Interviewer: The target is a transcriptional regulator from Pseudomonadota: MARDTASSSIFPKRLKQARERSGLTQEQLGIRAGIDEFSASARVNQYEKGKHAPGIQTSQHLAKALHVPTSFLYEEDDLLANLIITAGRLSKEKKKALLATAETLAEAKS

The starting binder is a nanobody: EVKLVESGGGLVQPGGSLRLSCAASGFTFSNYLMGWYRQTPGKQRDLVADISKVDNIYYGDSVKGRFTISRDNTKNTVYLQMNSLKPEDTAVYYCAARGGDGGGTRYWGQGTQVTVSS

Co-folded model of the target and the binder:
């Protein structure tokens, strides 16, 4: 049984995507995320190159610094990733309305 | 020569407001992330707020909702509007500039004292 554990994760792509959208360098992102300032650039570069995967706590700090839901960083489907990030910007009331609509669409015609 | 000059610090009562300014020169201001840090004696500098070259903004949890960062690229100036000040906001406030030219060029101002006390 063989496993492909190298660079197959979506996390590097999603991290870089969110960082560039935010107008941040790798160092700037790392500093926002609480990574030591002297290693921030190198560590974020390793995450974006797929050479090192962050633990969940570090992933949560990165997501907060980027203003995205943590789940965005792990979502392989581009359309669903865009839905996640857009929904994350909504108020609680609007999230409830979106969820109700999505539930209706999901039950339509089976 | 790069210069970052802070102004607007001072003594204020709890609940009061101050507006800090940081005038920058010697680099292409619009390409830099500009930020405010603060430091109390015996502690490391803490990130208070920053604003990226595309106006993406971050606030530390203790100041969110009370402080507003902004920048004016025509005046090469970054501002921190501080409202509802608390004694725990007492610190030296530093302006910082971080570029992306291959290692994170970093500049600091001299700092301005903010004291919140009755």
């Amino acid at each position: 049984m063989a496993r492909d554990t190298a660079s197959s994760s979506i996390f590097p792509k999603r991290l870089k995507q969110a960082r560039e959208r935010s107008g941040l360098t790798q160092e700037q992102l790392g500093i926002r995320a609480g990574i030591d300032e002297f290693s921030a650039s190198a560590r974020v570069n390793q995450y974006e190159k797929g050479k090192h995967a962050p633990g969940i706590q570090t992933s949560q700090h990165l997501a907060k610094a980027l203003h995205v839901p943590t789940s965005f960083l792990y979502e392989e489907d581009d359309l669903l990733a865009n839905l996640i990030i857009t929904a994350g910007r909504l108020s609680k009331e609007k999230k409830k309305a979106l969820l109700a609509t999505a539930e209706t669409l999901a039950e339509a015609k089976s | 020569e790069v210069k970052l000059v802070e102004s607007g610090g001072g003594l204020v009562q709890p609940g009061g407001s101050l507006r800090l300014s940081c005038a920058a020169s010697g680099f292409t201001f619009s390409n830099y992330l500009m930020g405010w840090y603060r430091q109390t004696p015996g502690k490391q500098r803490d990130l208070v707020a920053d604003i990226s070259k595309v106006d993406n903004i971050y606030y530390g949890d203790s100041v969110k909702g009370r402080f507003t960062i902004s920048r004016d690229n025509t005046k090469n100036t970054v501002y921190l509007q501080m409202n509802s000040l608390k004694p725990e906001d007492t610190a030296v406030y530093y302006c910082a500039a971080r570029g992306g030219d291959g290692g994170g060029t970093r500049y600091w101002g001299q700092g301005t004292q903010v004291t919140v006390s009755s």

Where do they meet?

Designer: Every structure and outcome here comes from a computer prediction, with nothing measured in a lab. Numbering runs sequentially along each chain, not by an antibody scheme.

The site is formed by target helices and loops, mainly S22 to R32, E37 and K64 to H67. Target R32 is central: binder D50 forms a salt bridge with it, N56 hydrogen-bonds to it, and L47 and Y58 lie against it. Binder L33 and R98 meet target Q28, while S52, V54 and N56 gather at target S22. Further salt bridges join binder D61 to target K64, and binder R98 and R106 to target E37.

Interviewer: What does R to A at position 98, in the binder's CDR3, do?

Designer: It is computed to be favorable, and this variant becomes the template for further substitutions. Alanine gives up the arginine's salt bridge to target E37 and its packing against Q28 and I31, but keeps the backbone hydrogen bond to Q28. Binder Y58 gains contact with target A65, so a smaller side chain may let the nanobody settle better.

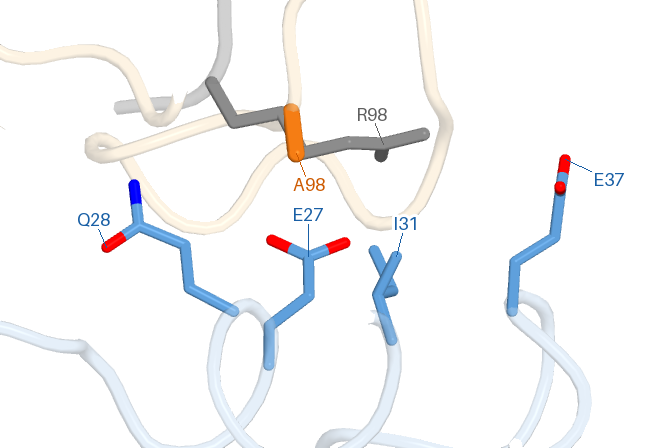
R to A at position 98 beside target Q28, I31 and E37, with the old side chain gray, the new one orange and target residues blue. Each close-up shows one of several predicted models, with close polar atoms joined by dashes; the description keeps to bonds found in a majority of the models.

Interviewer: And L to Y at position 33, S to G at 52 and K to R at 53?

Designer: That variant ranks far lower, with no reliable placement on the target. In the template, L33 of CDR1 rests against target Q28, and in CDR2, S52 bonds to the backbone of target S22 while K53 grazes target G23. Tyrosine adds bulk and glycine removes a bonding hydroxyl, and either could hurt.

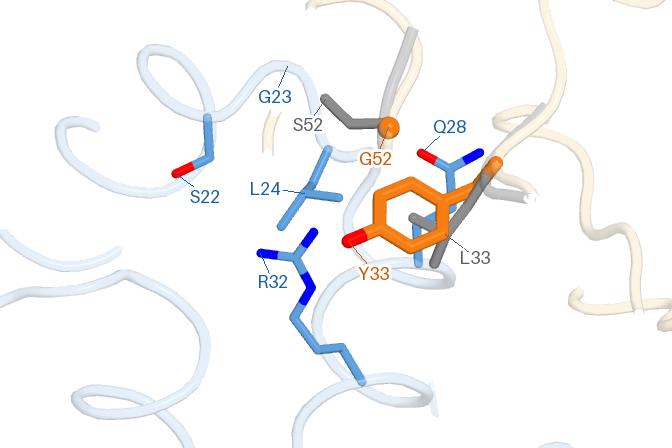
L to Y at 33 and S to G at 52, overlaid on the template's pose near target S22, Q28 and R32.

Interviewer: What about L to Y at position 33 with K to H at 53 and T to H at 105?

Designer: It comes out far behind in the prediction, and its binding geometry is uncertain. Binder K53 has only a marginal contact to lose, and T105 in CDR3 has no consistent one, so suspicion falls on the recurring tyrosine.

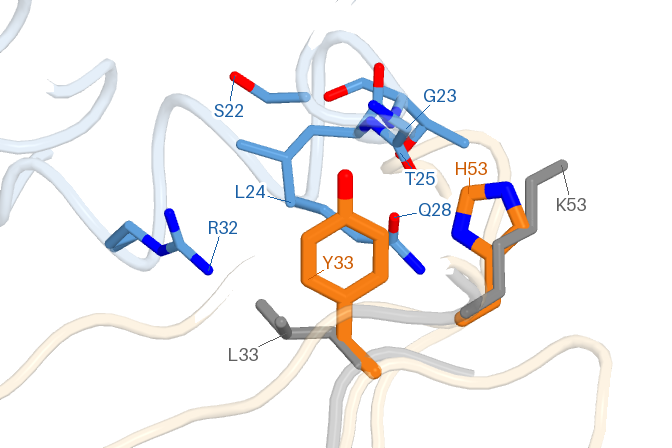
L to Y at 33 and K to H at 53, overlaid on the template's pose near target G23, Q28 and R32.

Interviewer: How does N to L at position 56, in CDR2, fare?

Designer: It is expected to be a much weaker binder, and no dependable pose emerges. Asparagine lies against target S22 and hydrogen-bonds to target R32 through both backbone and side chain. Leucine is similar in size but its side chain cannot hydrogen-bond, which suggests that this spot needs polarity.

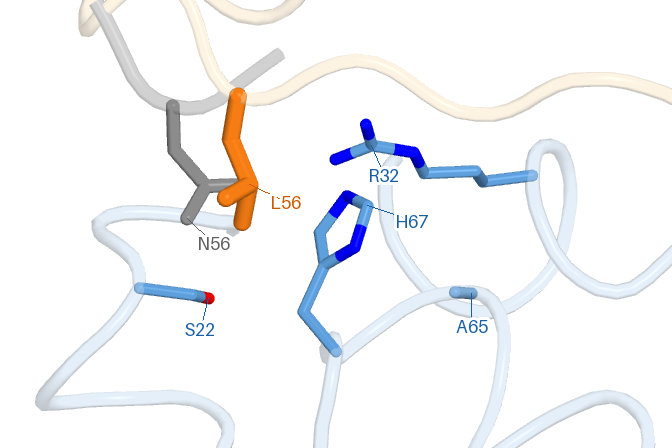
N to L at 56, with target S22, R32, A65 and H67.

Interviewer: Take L to V at position 33, D to E at 50 and I to L at 57.

Designer: The modelled interface deteriorates sharply, leaving no clear arrangement. Valine may fall short of target Q28, and glutamate keeps the charge but may be too long for the salt bridge to target R32. Binder I57 bonds to target H67 through its backbone, which leucine could also do. The effects cannot be separated.

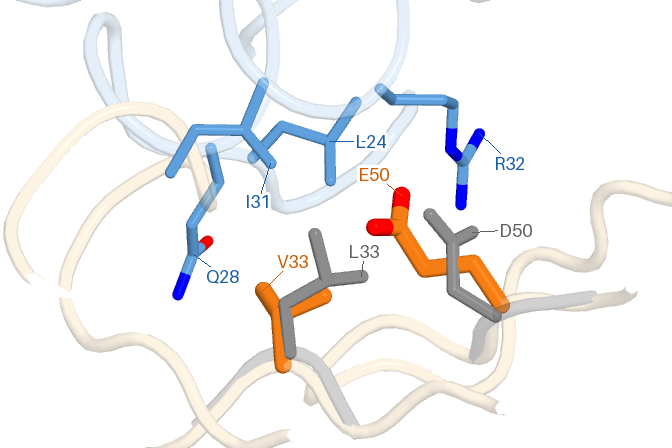
D to E at 50 and L to V at 33, overlaid on the template's pose near target Q28 and R32.

Interviewer: What of K to Q at position 53, N to Y at 56 and G to Y at 99?

Designer: The set is computed to be strongly unfavorable, with no trustworthy pose. One large ring replaces the amide that bonds to target R32, and another replaces a CDR3 glycine that skims target T25 and Q28. Crowding is plausible at either place.

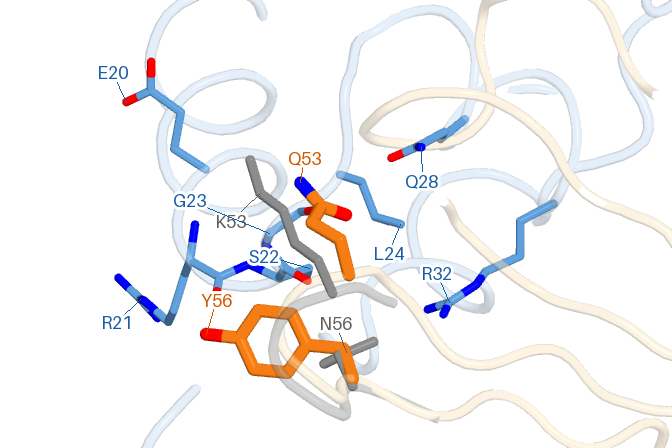
N to Y at 56 and K to Q at 53, overlaid on the template's pose near target S22, G23 and R32.

Interviewer: And L to P at position 33, D to T at 50 and Y to D at 58?

Designer: This variant ranks far lower and cannot be placed reliably. It removes the charge that pairs with target R32 and the CDR2 ring that lies against target R32 and A65, while proline may distort CDR1. Any of these could be responsible.

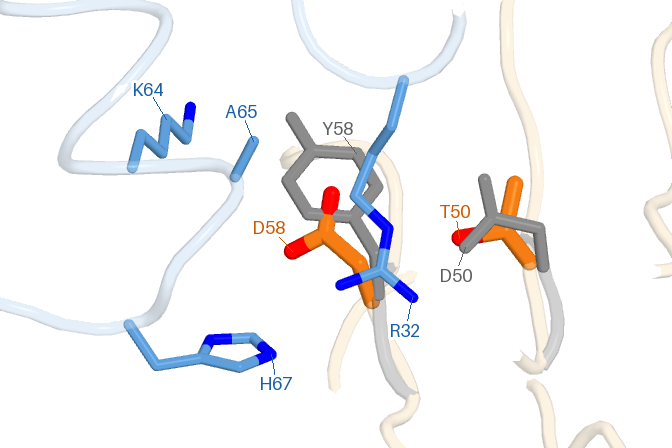
Y to D at 58 and D to T at 50, overlaid on the template's pose near target R32 and A65.

Interviewer: What does L to Y at position 33 do alone?

Designer: It comes out far behind in the prediction, without a settled pose. The space leucine occupies beside target Q28 probably cannot take a tyrosine ring. This substitution could account for both earlier losses that include it, though that does not clear its companions.

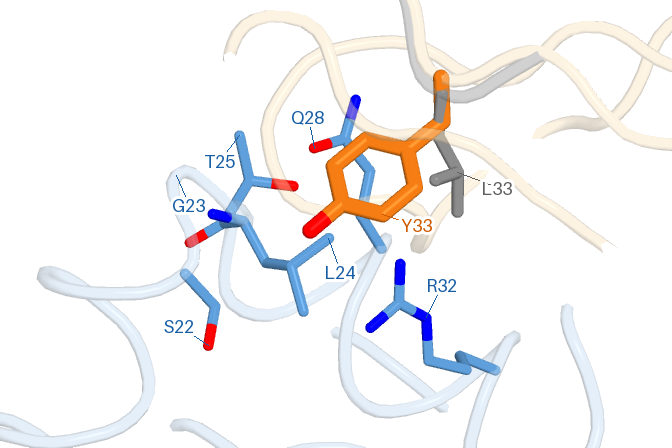
L to Y at 33, overlaid on the template's pose near target L24, Q28 and R32.

Interviewer: How about L to I at position 33, Y to V at 58 and R to N at 106?

Designer: The variant is expected to be a much weaker binder, and its placement is unresolved. Isoleucine presents a different shape to target Q28, valine offers target R32 and A65 less surface, and asparagine in CDR3 cannot form the salt bridge to target E37. The loss may be shared among them.

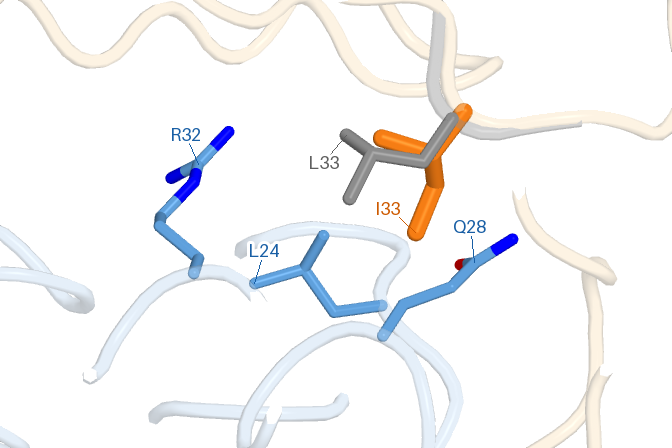
L to I at 33, overlaid on the template's pose near target L24, Q28 and R32.

Interviewer: What about N to D at position 56, G to Q at 99 and G to S at 104?

Designer: The modelled interface improves, and all three enter the template. Binder D56 keeps the backbone bond to target R32, turns the side-chain bond into a salt bridge, and adds hydrogen bonds to target S22 and H67. Binder Y58 gains a bond to the backbone of target R32. Before and after, position 99 only brushes target T25 and Q28, and 104 target E27, so aspartate is the likeliest contributor.

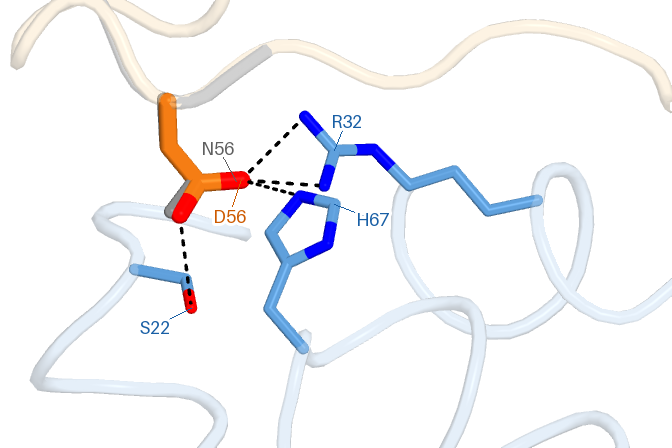
N to D at 56, with target S22, R32 and H67.

Interviewer: And D to N at position 56, by itself?

Designer: It ranks lower, so the template keeps D56. The salt bridge to target R32 reverts to a hydrogen bond, and the bonds to target S22 and H67 disappear. Packing also drops out between binder D50 and target R32, and between binder R106 and target E37. In this template, the negative charge appears to help.

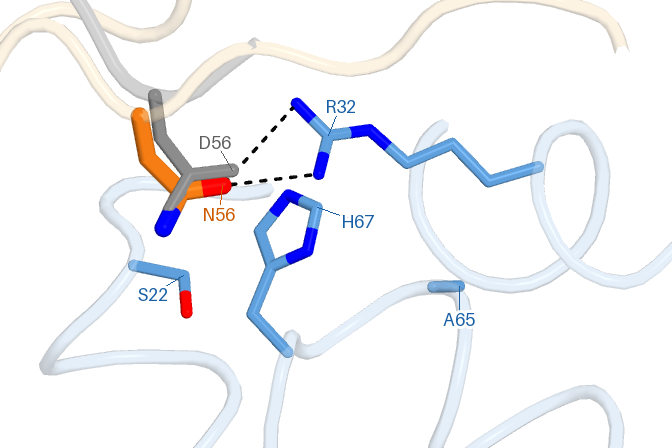
D to N at 56, with target S22, R32, A65 and H67.

Interviewer: Take D to W at position 50, S to W at 52 and V to S at 54.

Designer: Together they are computed to be highly unfavorable, and no credible pose remains. Two bulky rings replace small CDR2 side chains that bond to target R32 and S22, and serine replaces a valine resting on target S22. Lost bonds and crowding are both likely.

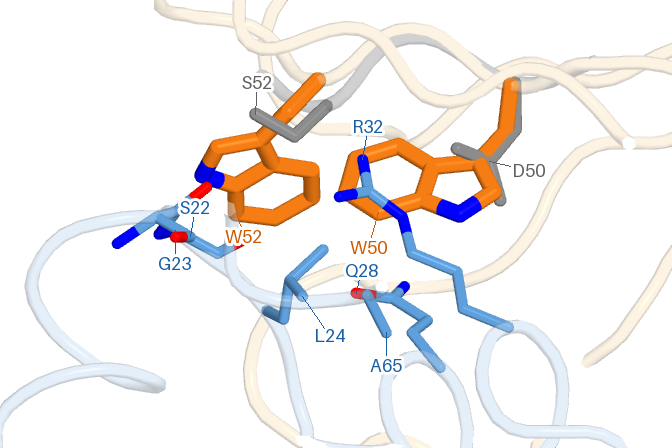
S to W at 52 and D to W at 50, overlaid on the template's pose near target S22, L24 and R32.

Interviewer: What of D to T at position 56, A to L at 98 and G to W at 103?

Designer: The variant comes out far behind in the prediction, with its position on the target unclear. Threonine lacks the charge that pairs with target R32, leucine enlarges the side chain against target Q28, and tryptophan adds bulk where CDR3 has no regular contact. No single cause is isolated.

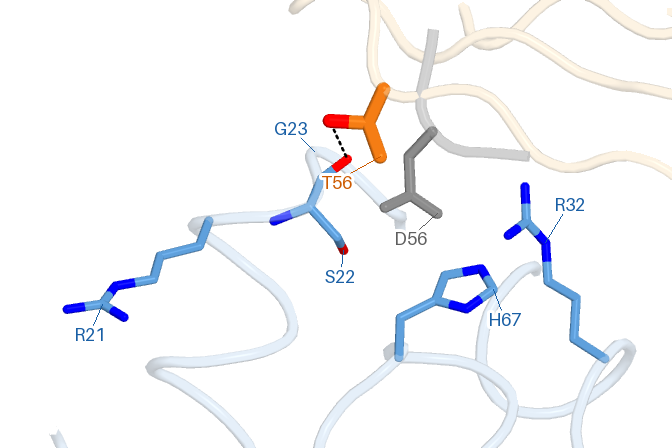
D to T at 56, with target S22, R32 and H67.

Interviewer: And L to I at position 33, D to N at 56 and S to G at 104?

Designer: The modelled interface deteriorates greatly, and no firm pose is found. Binder N56 gives up the salt bridge to target R32, but alone it costs less than this, and earlier templates tolerate G104. That points, without proof, to isoleucine fitting poorly against target Q28.

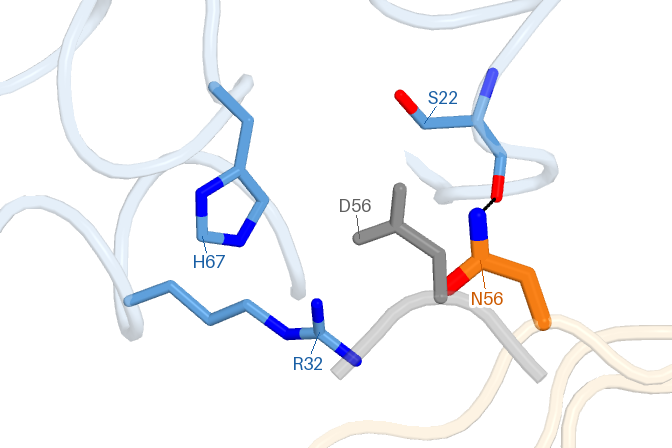
D to N at 56, with target S22, R32 and H67.

Interviewer: How about D to N at position 56, I to P at 57 and Q to G at 99?

Designer: This variant ranks higher and becomes the template. Binder N56 loses the salt bridge and the bond to target S22, but hydrogen-bonds to target R32 and H67. Binder P57 keeps the backbone bond to target H67, while G99 and N31 gain backbone bonds to target Q28. Binder S52 now meets target L24, and Y58 meets target K64. Against that, target R32 loses the packing of binder L47 and the hydrogen bond from Y58, and target E37 loses the packing of R106.

Proline may stiffen CDR2 in a useful shape, and glycine may let CDR3 approach more closely, but neither is tested alone.

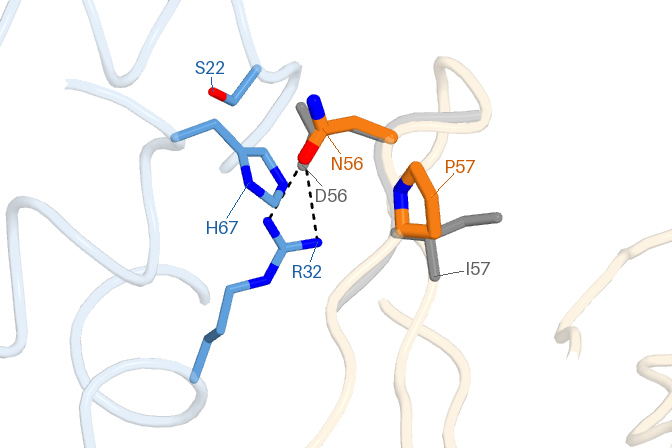
D to N at 56 and I to P at 57, with target S22, R32 and H67.

Interviewer: What about L to Q at position 33, G to S at 99 and S to Y at 104?

Designer: It is expected to be a much weaker binder, with no reliable geometry. Glutamine makes a nonpolar contact with target Q28 polar, serine may disturb the backbone bond to that same residue, and tyrosine adds bulk near target E27. Their shares are unknown.

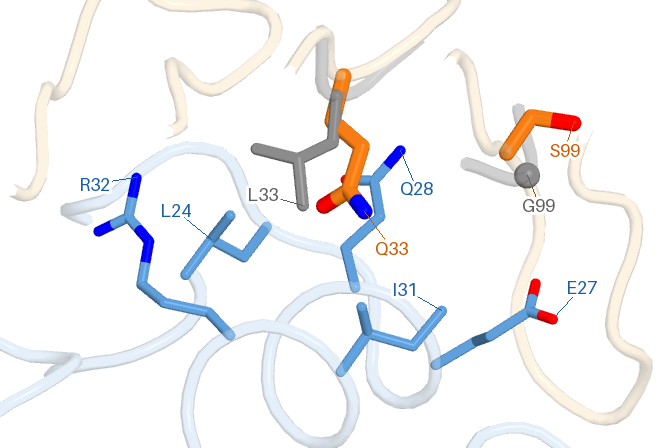
L to Q at 33 and G to S at 99, overlaid on the template's pose near target E27, Q28 and R32.

Interviewer: Which design is best overall?

Designer: The template with P57, which ranks far higher than the start and has a confidently predicted interface. Its net substitutions are I to P at position 57, R to A at 98 and G to S at 104.

Its sequence is: EVKLVESGGGLVQPGGSLRLSCAASGFTFSNYLMGWYRQTPGKQRDLVADISKVDNPYYGDSVKGRFTISRDNTKNTVYLQMNSLKPEDTAVYYCAAAGGDGGSTRYWGQGTQVTVSS

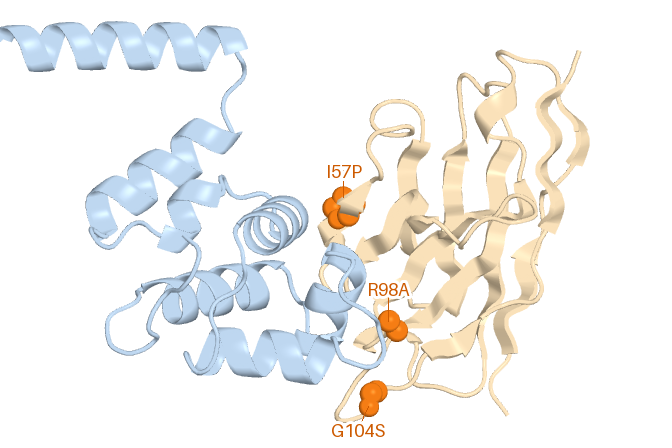
The final complex, with the target pale blue, the binder pale orange and side chains that differ from the start as orange spheres.

Interviewer: What does this target want from a binder?

Designer: The predictions favor surrounding target R32 with a short acid at binder position 50, tyrosine at 58 and a compact polar residue at 56. Aspartate beats asparagine at 56 in the direct comparison, although the best design has asparagine alongside P57 and G99. At target Q28, they favor binder L33 and small residues at 98 and 99 that bond through the backbone. Binder S52 supplies a hydrogen bond to target S22, and D61 and R106 complement target K64 and E37, though none of these three is tested alone.

They disfavor tyrosine at 33 and leucine at 56 most clearly. Every variant that replaces binder L33, D50, S52 or Y58 ranks far lower, mostly in combinations, so the predictions favor keeping those residues and avoiding added bulk around them.